User: The target is an integrase from an unclassified Variovorax, possibly a single domain of it, and the binder is a nanobody.

Target sequence: MDTLQARGNAPQAHDSVAVWFEPLLSERLSQAGFGTLKQLVRRINDAGMTWWYPVRGIGVRRAERVVQWLHEQQESTGMEVNLQSPRAQGRRHAP

Starting nanobody: EVQLVESGGGLVQAGGSLRLSCVASGIILDDGFMAWYRQPPGNERDWVATILGDLISYADSVKGRFTVSRDNAKNTLYLQMNSLEPEDTATYYCWDLETDIWGQGTLVTVSS

Predicted starting complex, target first:
């Protein structure tokens, strides 16, 4: 299988999110400042499991799927996803 | 009602091992985003490890010593802790992102 010709279909780090995600999601990601796959991965690696909080209208399930998809594309983009959690918040209490 | 219940904590000597369990009820964990945190006495809650599907990340302080795993058939998240140090003394909590529910915690005490 010639992966070079599929490379036009393979995700690249500098690709716009609009190439790879649904139009509404890509618009909301871009409005939050994550207009390329590289910017999106940087946000995820910086913010961890709360990365999606500034992205209007996405829920936790879609946020999980975005992370899973980016993880699956690591070979083509050259970018590793790292799910560090944000700092523990002392104001959250266990029941 | 949705609950996460941690167990497996206890007193162990430095260099020892413990396996913590986090059993979910009222939800199915599946391959969703979950994490382990710990709260040392008198300190804030610290992140330990995260799992989403087969993607697992560890805090630098536990990398190589702790291993996270999930058994979906038992609806349980595990934390295997090896080569325990006194600095690992803490109450350990599991957390589920989808529900934003924490467990009640299980105390781990590592004596020198």
């Amino acid at each position: 299988m010639d992966t070079l010709q599929a490379r036009g279909n393979a995700p690249q780090a500098h690709d716009s999110v609009a190439v790879w995600f649904e139009p509404l999601l890509s618009e909301r990601l871009s409005q939050a400042g994550f207009g390329t796959l590289k910017q999106l991965v940087r946000r995820i690696n910086d913010a961890g499991m709360t990365w999606w909080y500034p992205v209007r209208g996405i829920g936790v399930r879609r946020a999980e799927r975005v992370v899973q998809w980016l993880h699956e594309q690591q070979e083509s983009t050259g970018m590793e996803v790292n799910l560090q959690s944000p700092r523990a918040q002392g104001r959250r209490h266990a029941p | 009602e949705v609950q996460l219940v941690e167990s497996g904590g206890g007193l162990v000597q430095a260099g020892g091992s413990l396996r913590l369990s986090c059993v979910a009820s009222g939800i199915i964990l599946d391959d969703g985003f979950m994490a382990w945190y710990r709260q040392p006495p008198g300190n804030e809650r610290d992140w330990v490890a995260t799992i989403l599907g087969d993607l697992i990340s560890y805090a630098d302080s536990v990398k190589g010593r702790f291993t996270v795993s999930r058994d979906n058939a038992k609806n349980t998240l595990y934390l295997q802790m090896n080569s325990l140090e006194p600095e690992d003394t803490a109450t350990y909590y599991c957390w589920d992102l989808e529900t934003d529910i924490w467990g009640q915690g299980t105390l781990v005490t590592v004596s020198s």

Where is the site?

Expert: It spans helical target residues, including W52, V60, E64, V67, Q68 and H71, and loop residues, including M49 and V81 through P86. All structures and binding effects here are predictions, as none of these nanobodies has been made or assayed. Each variant is compared with the template, the best design so far.

User: What does D31→Y + S57→F do to the starting nanobody?

Expert: Binder D31 in CDR1 has no steady contact, while S57 in CDR2 hydrogen-bonds to target N82 and the L83 backbone. The pair is predicted to be deleterious, leaving no reliable pose. Losing the serine hydroxyl may matter, though either substitution could be responsible.

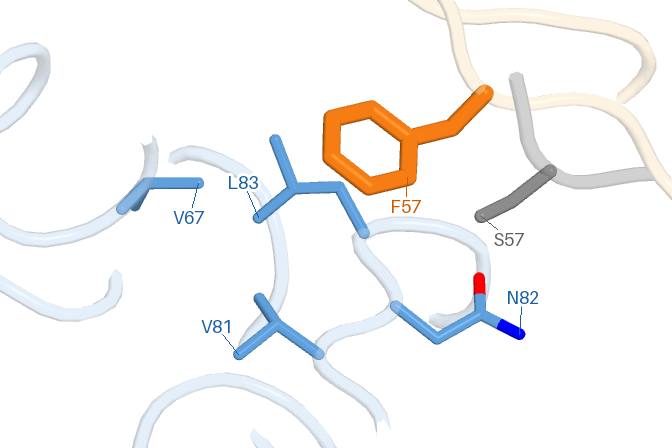
S57→F near target V67, V81, N82 and L83, with the old side chain gray, the new one orange and target residues blue. Here and below, any dashes link polar atoms that lie close in one sampled model; some don't hold up in repeat predictions, and the text doesn't count them.

User: What about L55→I + T99→S?

Expert: Binder L55 in CDR2 rests against target H71 and L83; T99 in CDR3 has no regular partner. This variant is predicted to be neutral, so the template stays. Isoleucine keeps both contacts, plausibly because it is similarly hydrophobic, although the pose shifts and binder S57 loses its bond to target N82.

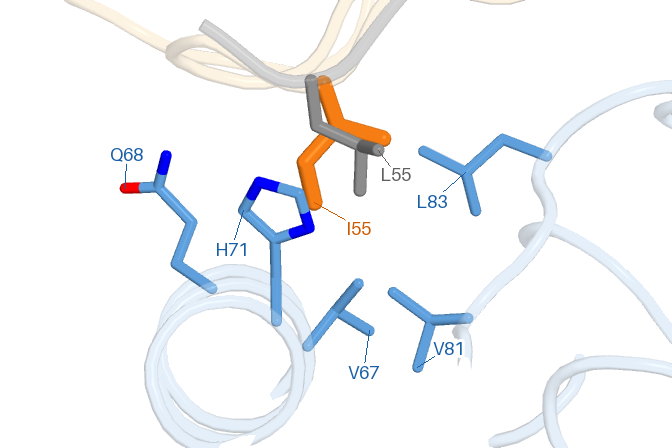
L55→I among target V67, Q68, H71, V81 and L83.

User: And G53→P + S57→A?

Expert: Binder G53 in CDR2 grazes target Q68, and S57 bonds to target N82 and L83. The predicted effect is deleterious, and the nanobody cannot be placed with confidence. Proline may restrict the loop's shape, while alanine cannot form serine's side-chain hydrogen bonds.

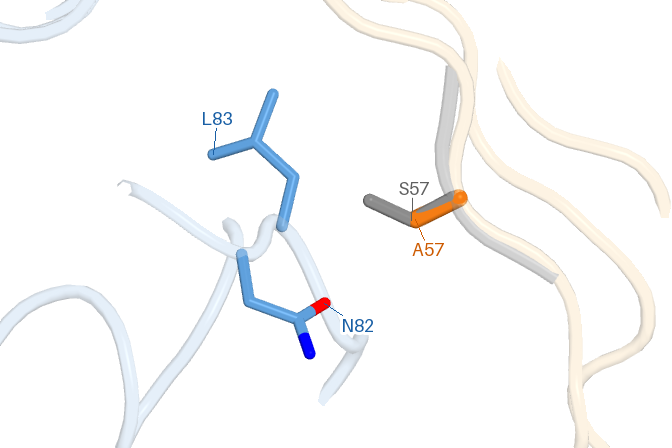
S57→A, laid onto the template's pose, beside target N82 and L83.

User: How does I28→T + T99→R fare?

Expert: Neither binder residue, in CDR1 and CDR3 respectively, steadily touches the target. The variant is predicted to be beneficial and becomes the template. Binder D30 gains a salt bridge to target R61, and binder L97 reaches target M49. Yet T28 makes no steady contact and the new arginine sits near the like-charged target R61, so their own contacts do not explain the gain.

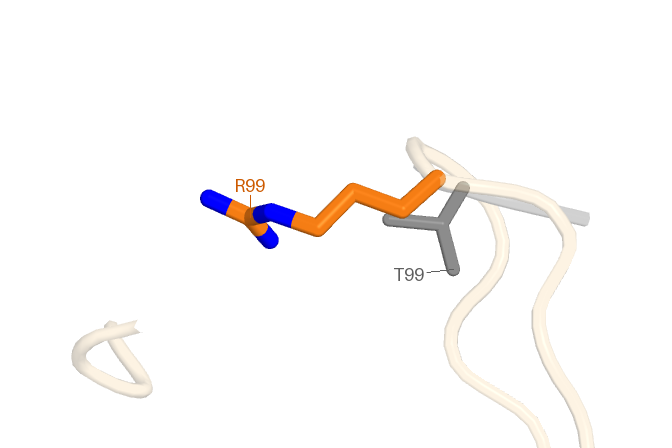
T99→R, with no target residue close enough to draw.

User: What happens with F33→T + E98→G?

Expert: Binder F33 in CDR1 lies against target M49, E64 and L83, and its backbone hydrogen-bonds to E64. Binder E98 in CDR3 touches target V60 and forms a salt bridge with R61. Together the substitutions are predicted to be strongly beneficial, and both carry forward.

Threonine keeps the M49 contact and backbone bond while adding another hydrogen bond to target E64; glycine only brushes V60. A small hydroxyl-bearing residue may suit that carboxylate, and glycine may relax CDR3, but their shares of the gain are unclear.

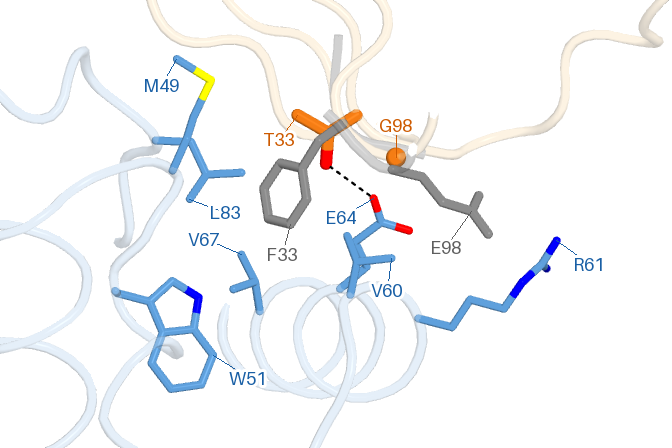
F33→T + E98→G with target M49, V60, R61, E64 and L83.

User: What of L52→H + D54→Q?

Expert: In CDR2, binder L52 nestles against target E64, V67, Q68 and L83, while D54 hardly reaches target H71. The prediction is strongly deleterious, with no dependable pose. Polar histidine may be a poor replacement for leucine beside the hydrophobic V67 and L83.

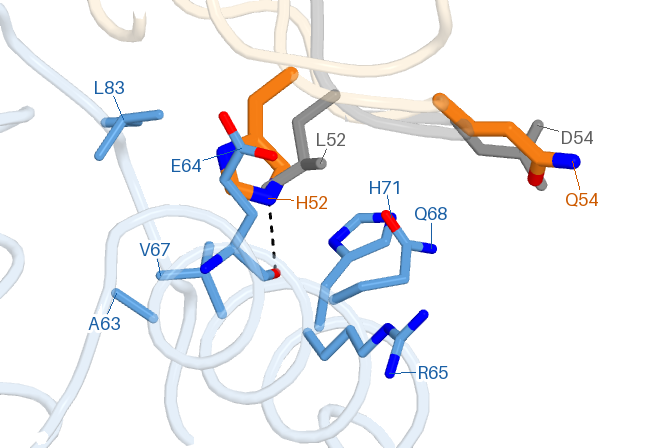
L52→H + D54→Q near target E64, V67, Q68, H71 and L83.

User: And L52→R + W95→Y?

Expert: Binder L52 occupies that same patch, and W95 in CDR3 contacts target M49 and H93. This pair is predicted to be strongly deleterious, and its placement is uncertain. Arginine would bring charge into a partly nonpolar spot, and tyrosine offers less packing surface than tryptophan; either could hurt.

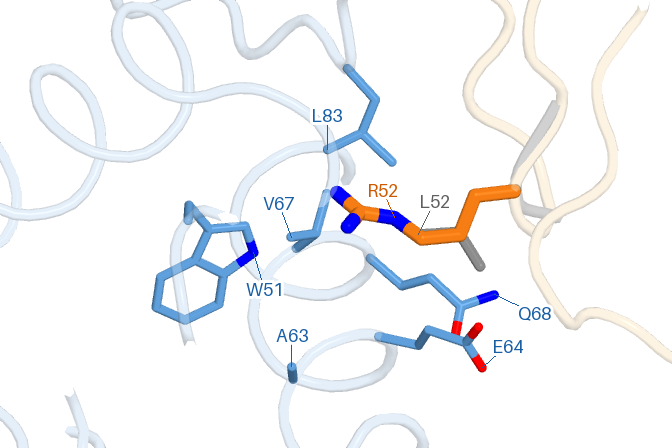
L52→R, overlaid on the template's pose, with target E64, V67, Q68 and L83.

User: What does T33→N + S57→R do?

Expert: Binder T33 touches target M49 and bonds to E64, while binder S57 bonds to the target's L83 backbone. Replacing both is predicted to be strongly deleterious. No trustworthy pose emerges, but these hydrogen bonds may need short hydroxyl side chains, with polarity alone being insufficient.

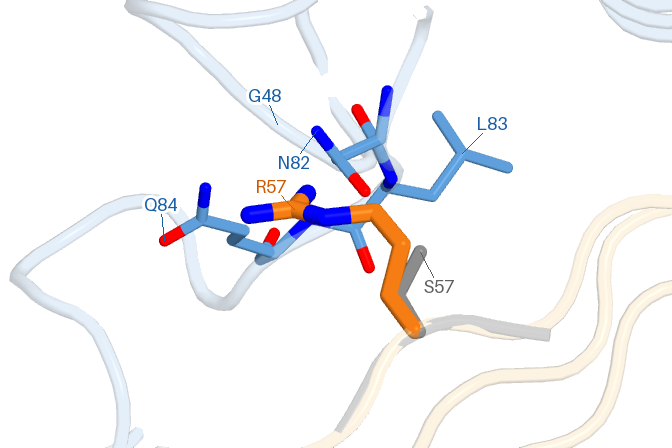
S57→R, placed on the template's pose, near target G48, N82, L83 and Q84.

User: How about L55→H + Y58→G?

Expert: Binder L55 leans on target H71, V81 and L83; Y58, also in CDR2, has no lasting contact. A strongly deleterious effect is predicted. Histidine hydrogen-bonds to target H71 and the V81 backbone, but the pose shifts. The new bonds may not repay the loss of leucine's hydrophobic fit, or removing the tyrosine may loosen the nanobody itself.

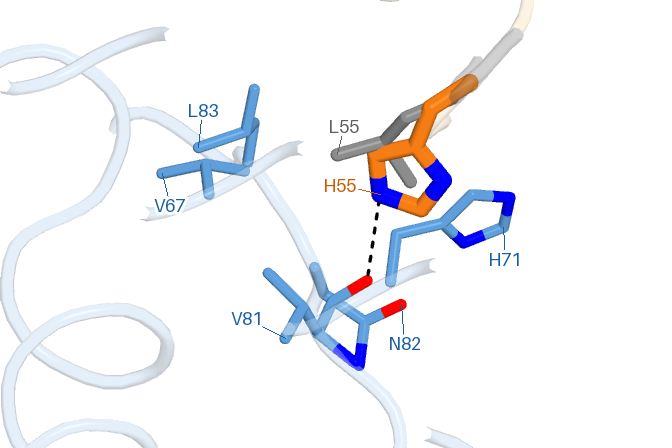
L55→H among target V67, H71, V81, N82 and L83.

User: What comes of A35→V + D54→Q?

Expert: Binder A35 in CDR1 touches target M49, and D54 skims target H71. The variant is predicted to be neutral and is not kept. Both replacements make much the same contacts, while target M49 trades binder T33 for L97. Glutamine's apparent tolerance here points to L52→H as the likelier problem in the earlier pair.

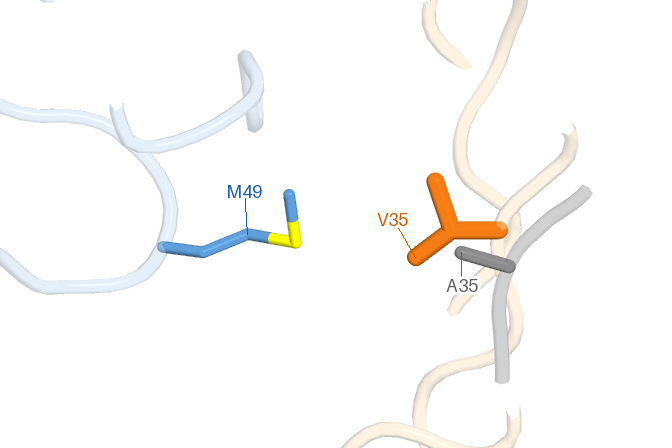
A35→V beside target M49.

User: And T50→K + G98→L?

Expert: The binder's T50, in CDR2, contacts target M49 and L83 and bonds to the L83 backbone; G98 just reaches target V60. These substitutions are predicted to be strongly deleterious. Lysine retains those contacts and adds a bond to target S85, while leucine meets target V60 and R61, so the contacts do not explain the loss. Burying a charge or losing glycine's flexibility are possible costs.

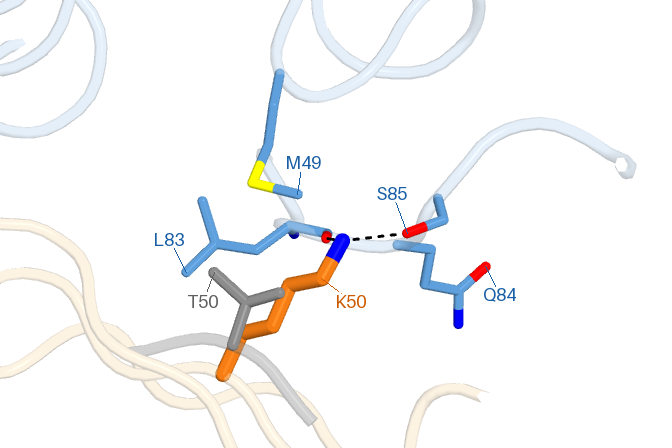
Binder T50→K with target M49, L83, Q84 and S85.

User: What about T33→F + L55→I?

Expert: Binder T33 bonds to target E64 through both backbone and side chain, and L55 touches target H71, V81 and L83. The combination is predicted to be deleterious. Phenylalanine regains target L83 but gives up the side-chain bond, isoleucine loses V81, and binder T50 loses its bond to target L83. Since L55→I appears in an earlier neutral variant, this suggests threonine suits position 33 better.

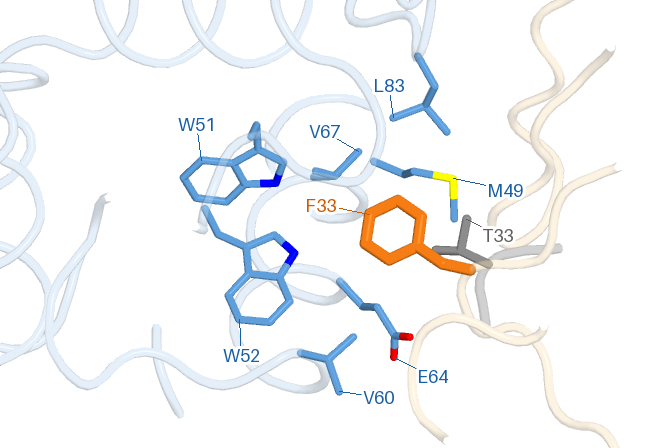
T33→F among target M49, V60, E64, V67 and L83.

User: How does T33→Y + S57→I compare?

Expert: Binder T33 and S57 hydrogen-bond to target E64 and the L83 backbone, respectively. The outcome is predicted to be strongly deleterious, with no settled pose. Both small hydroxyl residues give way to bulkier ones, which probably disrupts those close polar contacts.

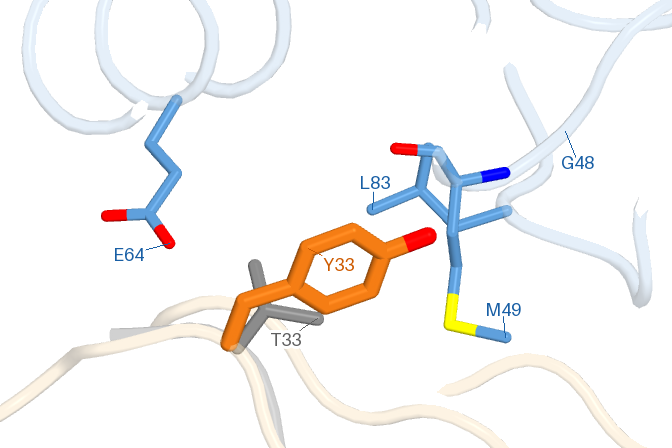
T33→Y, superimposed on the template's pose, near target G48, M49, E64 and L83.

User: What happens with D54→K + L97→F?

Expert: Binder D54 grazes target H71, and L97 in CDR3 touches only target V60. This variant is predicted to be beneficial and becomes the template. Lysine remains peripheral, but phenylalanine spreads across the target's M49, T50, W52 and V60. Elsewhere, binder S57 gains packing with target N82, and binder L55 loses target L83. The ring filling a largely hydrophobic patch is the likeliest reason, though lysine may contribute.

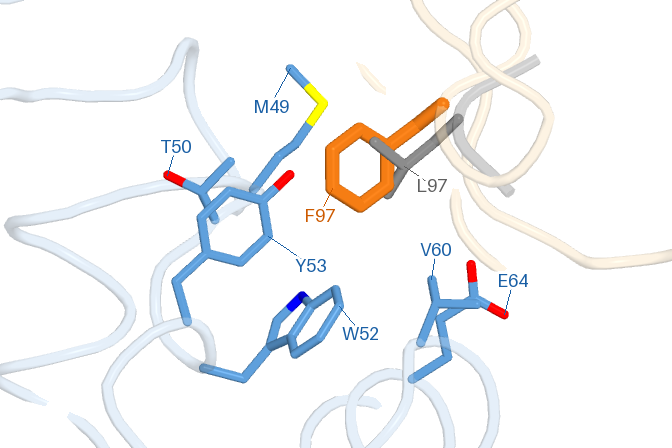
L97→F with target M49, T50, W52, Y53, V60 and E64.

User: And K54→S + F97→W?

Expert: Binder K54 scarcely meets target H71, while F97 covers the patch just described. Here the predicted effect is deleterious. Serine gains a hydrogen bond to H71, and tryptophan keeps target M49 and T50 but exchanges W52 and V60 for Y53. Binder A35, Y37 and R45 also lose contacts, suggesting that the larger ring unsettles the surrounding fit.

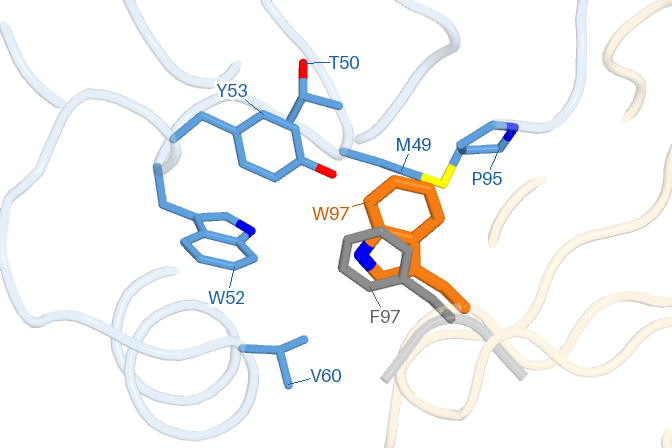
F97→W near target M49, T50, W52, Y53, V60 and P95.

User: What does G53→S + L55→I do?

Expert: Binder G53 lightly touches target Q68, and L55 sits against target H71 and V81. The pair is predicted to be deleterious. Serine settles against Q68 as binder L52 loses that contact, and isoleucine swaps target V81 for V67. A side chain at position 53 may disturb the CDR2 turn, as proline might, although neither substitution is seen alone.

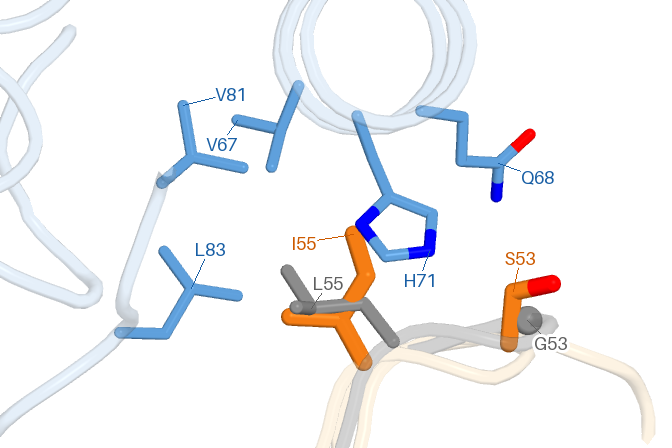
G53→S + L55→I with target V67, Q68, H71, V81 and L83.

User: Which design is best overall?

Expert: The template carrying I28→T + F33→T + D54→K + L97→F + E98→G + T99→R, which is predicted to bind far better than the starting nanobody and has a confidently modelled interface.

Its sequence: EVQLVESGGGLVQAGGSLRLSCVASGITLDDGTMAWYRQPPGNERDWVATILGKLISYADSVKGRFTVSRDNAKNTLYLQMNSLEPEDTATYYCWDFGRDIWGQGTLVTVSS

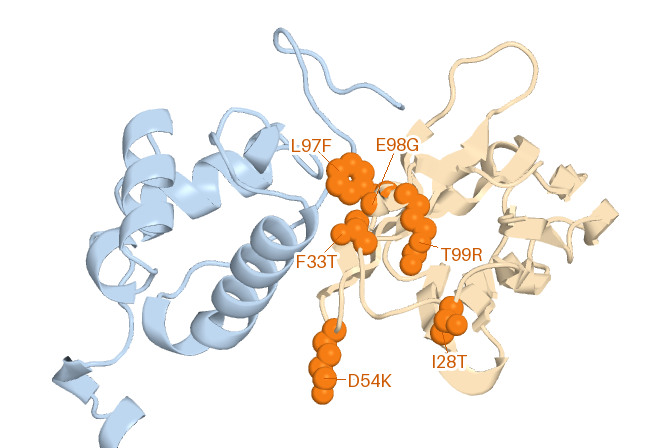
The final complex, with the target pale blue, the binder pale orange and side chains that differ from the start as orange spheres.

User: What does this target want from a binder?

Expert: The predictions favor small hydroxyl residues at the polar anchors: binder T33 for target E64, and binder T50 and S57 for the target's L83 backbone. They favor hydrophobic packing around these, with binder L52 against target V67 and L83, binder L55 against target H71 and V81, and binder A35, W95 and F97 around target M49. Phenylalanine appears the best size at 97, reaching target W52 and V60 too. The nanobody's framework residues Y37, R45, W47 and W102 complete the interface along the target's Q84, S85, A94 and P95.

They also favor keeping glycine at binder positions 53 and 98, while peripheral position 54 seems tolerant. They argue against aromatics at 33, replacing S57, lysine at 50, histidine or arginine at 52, and tryptophan at 97. Because the substitutions come in pairs, these preferences are inferences, and an added hydrogen bond or contact does not by itself signal better predicted binding.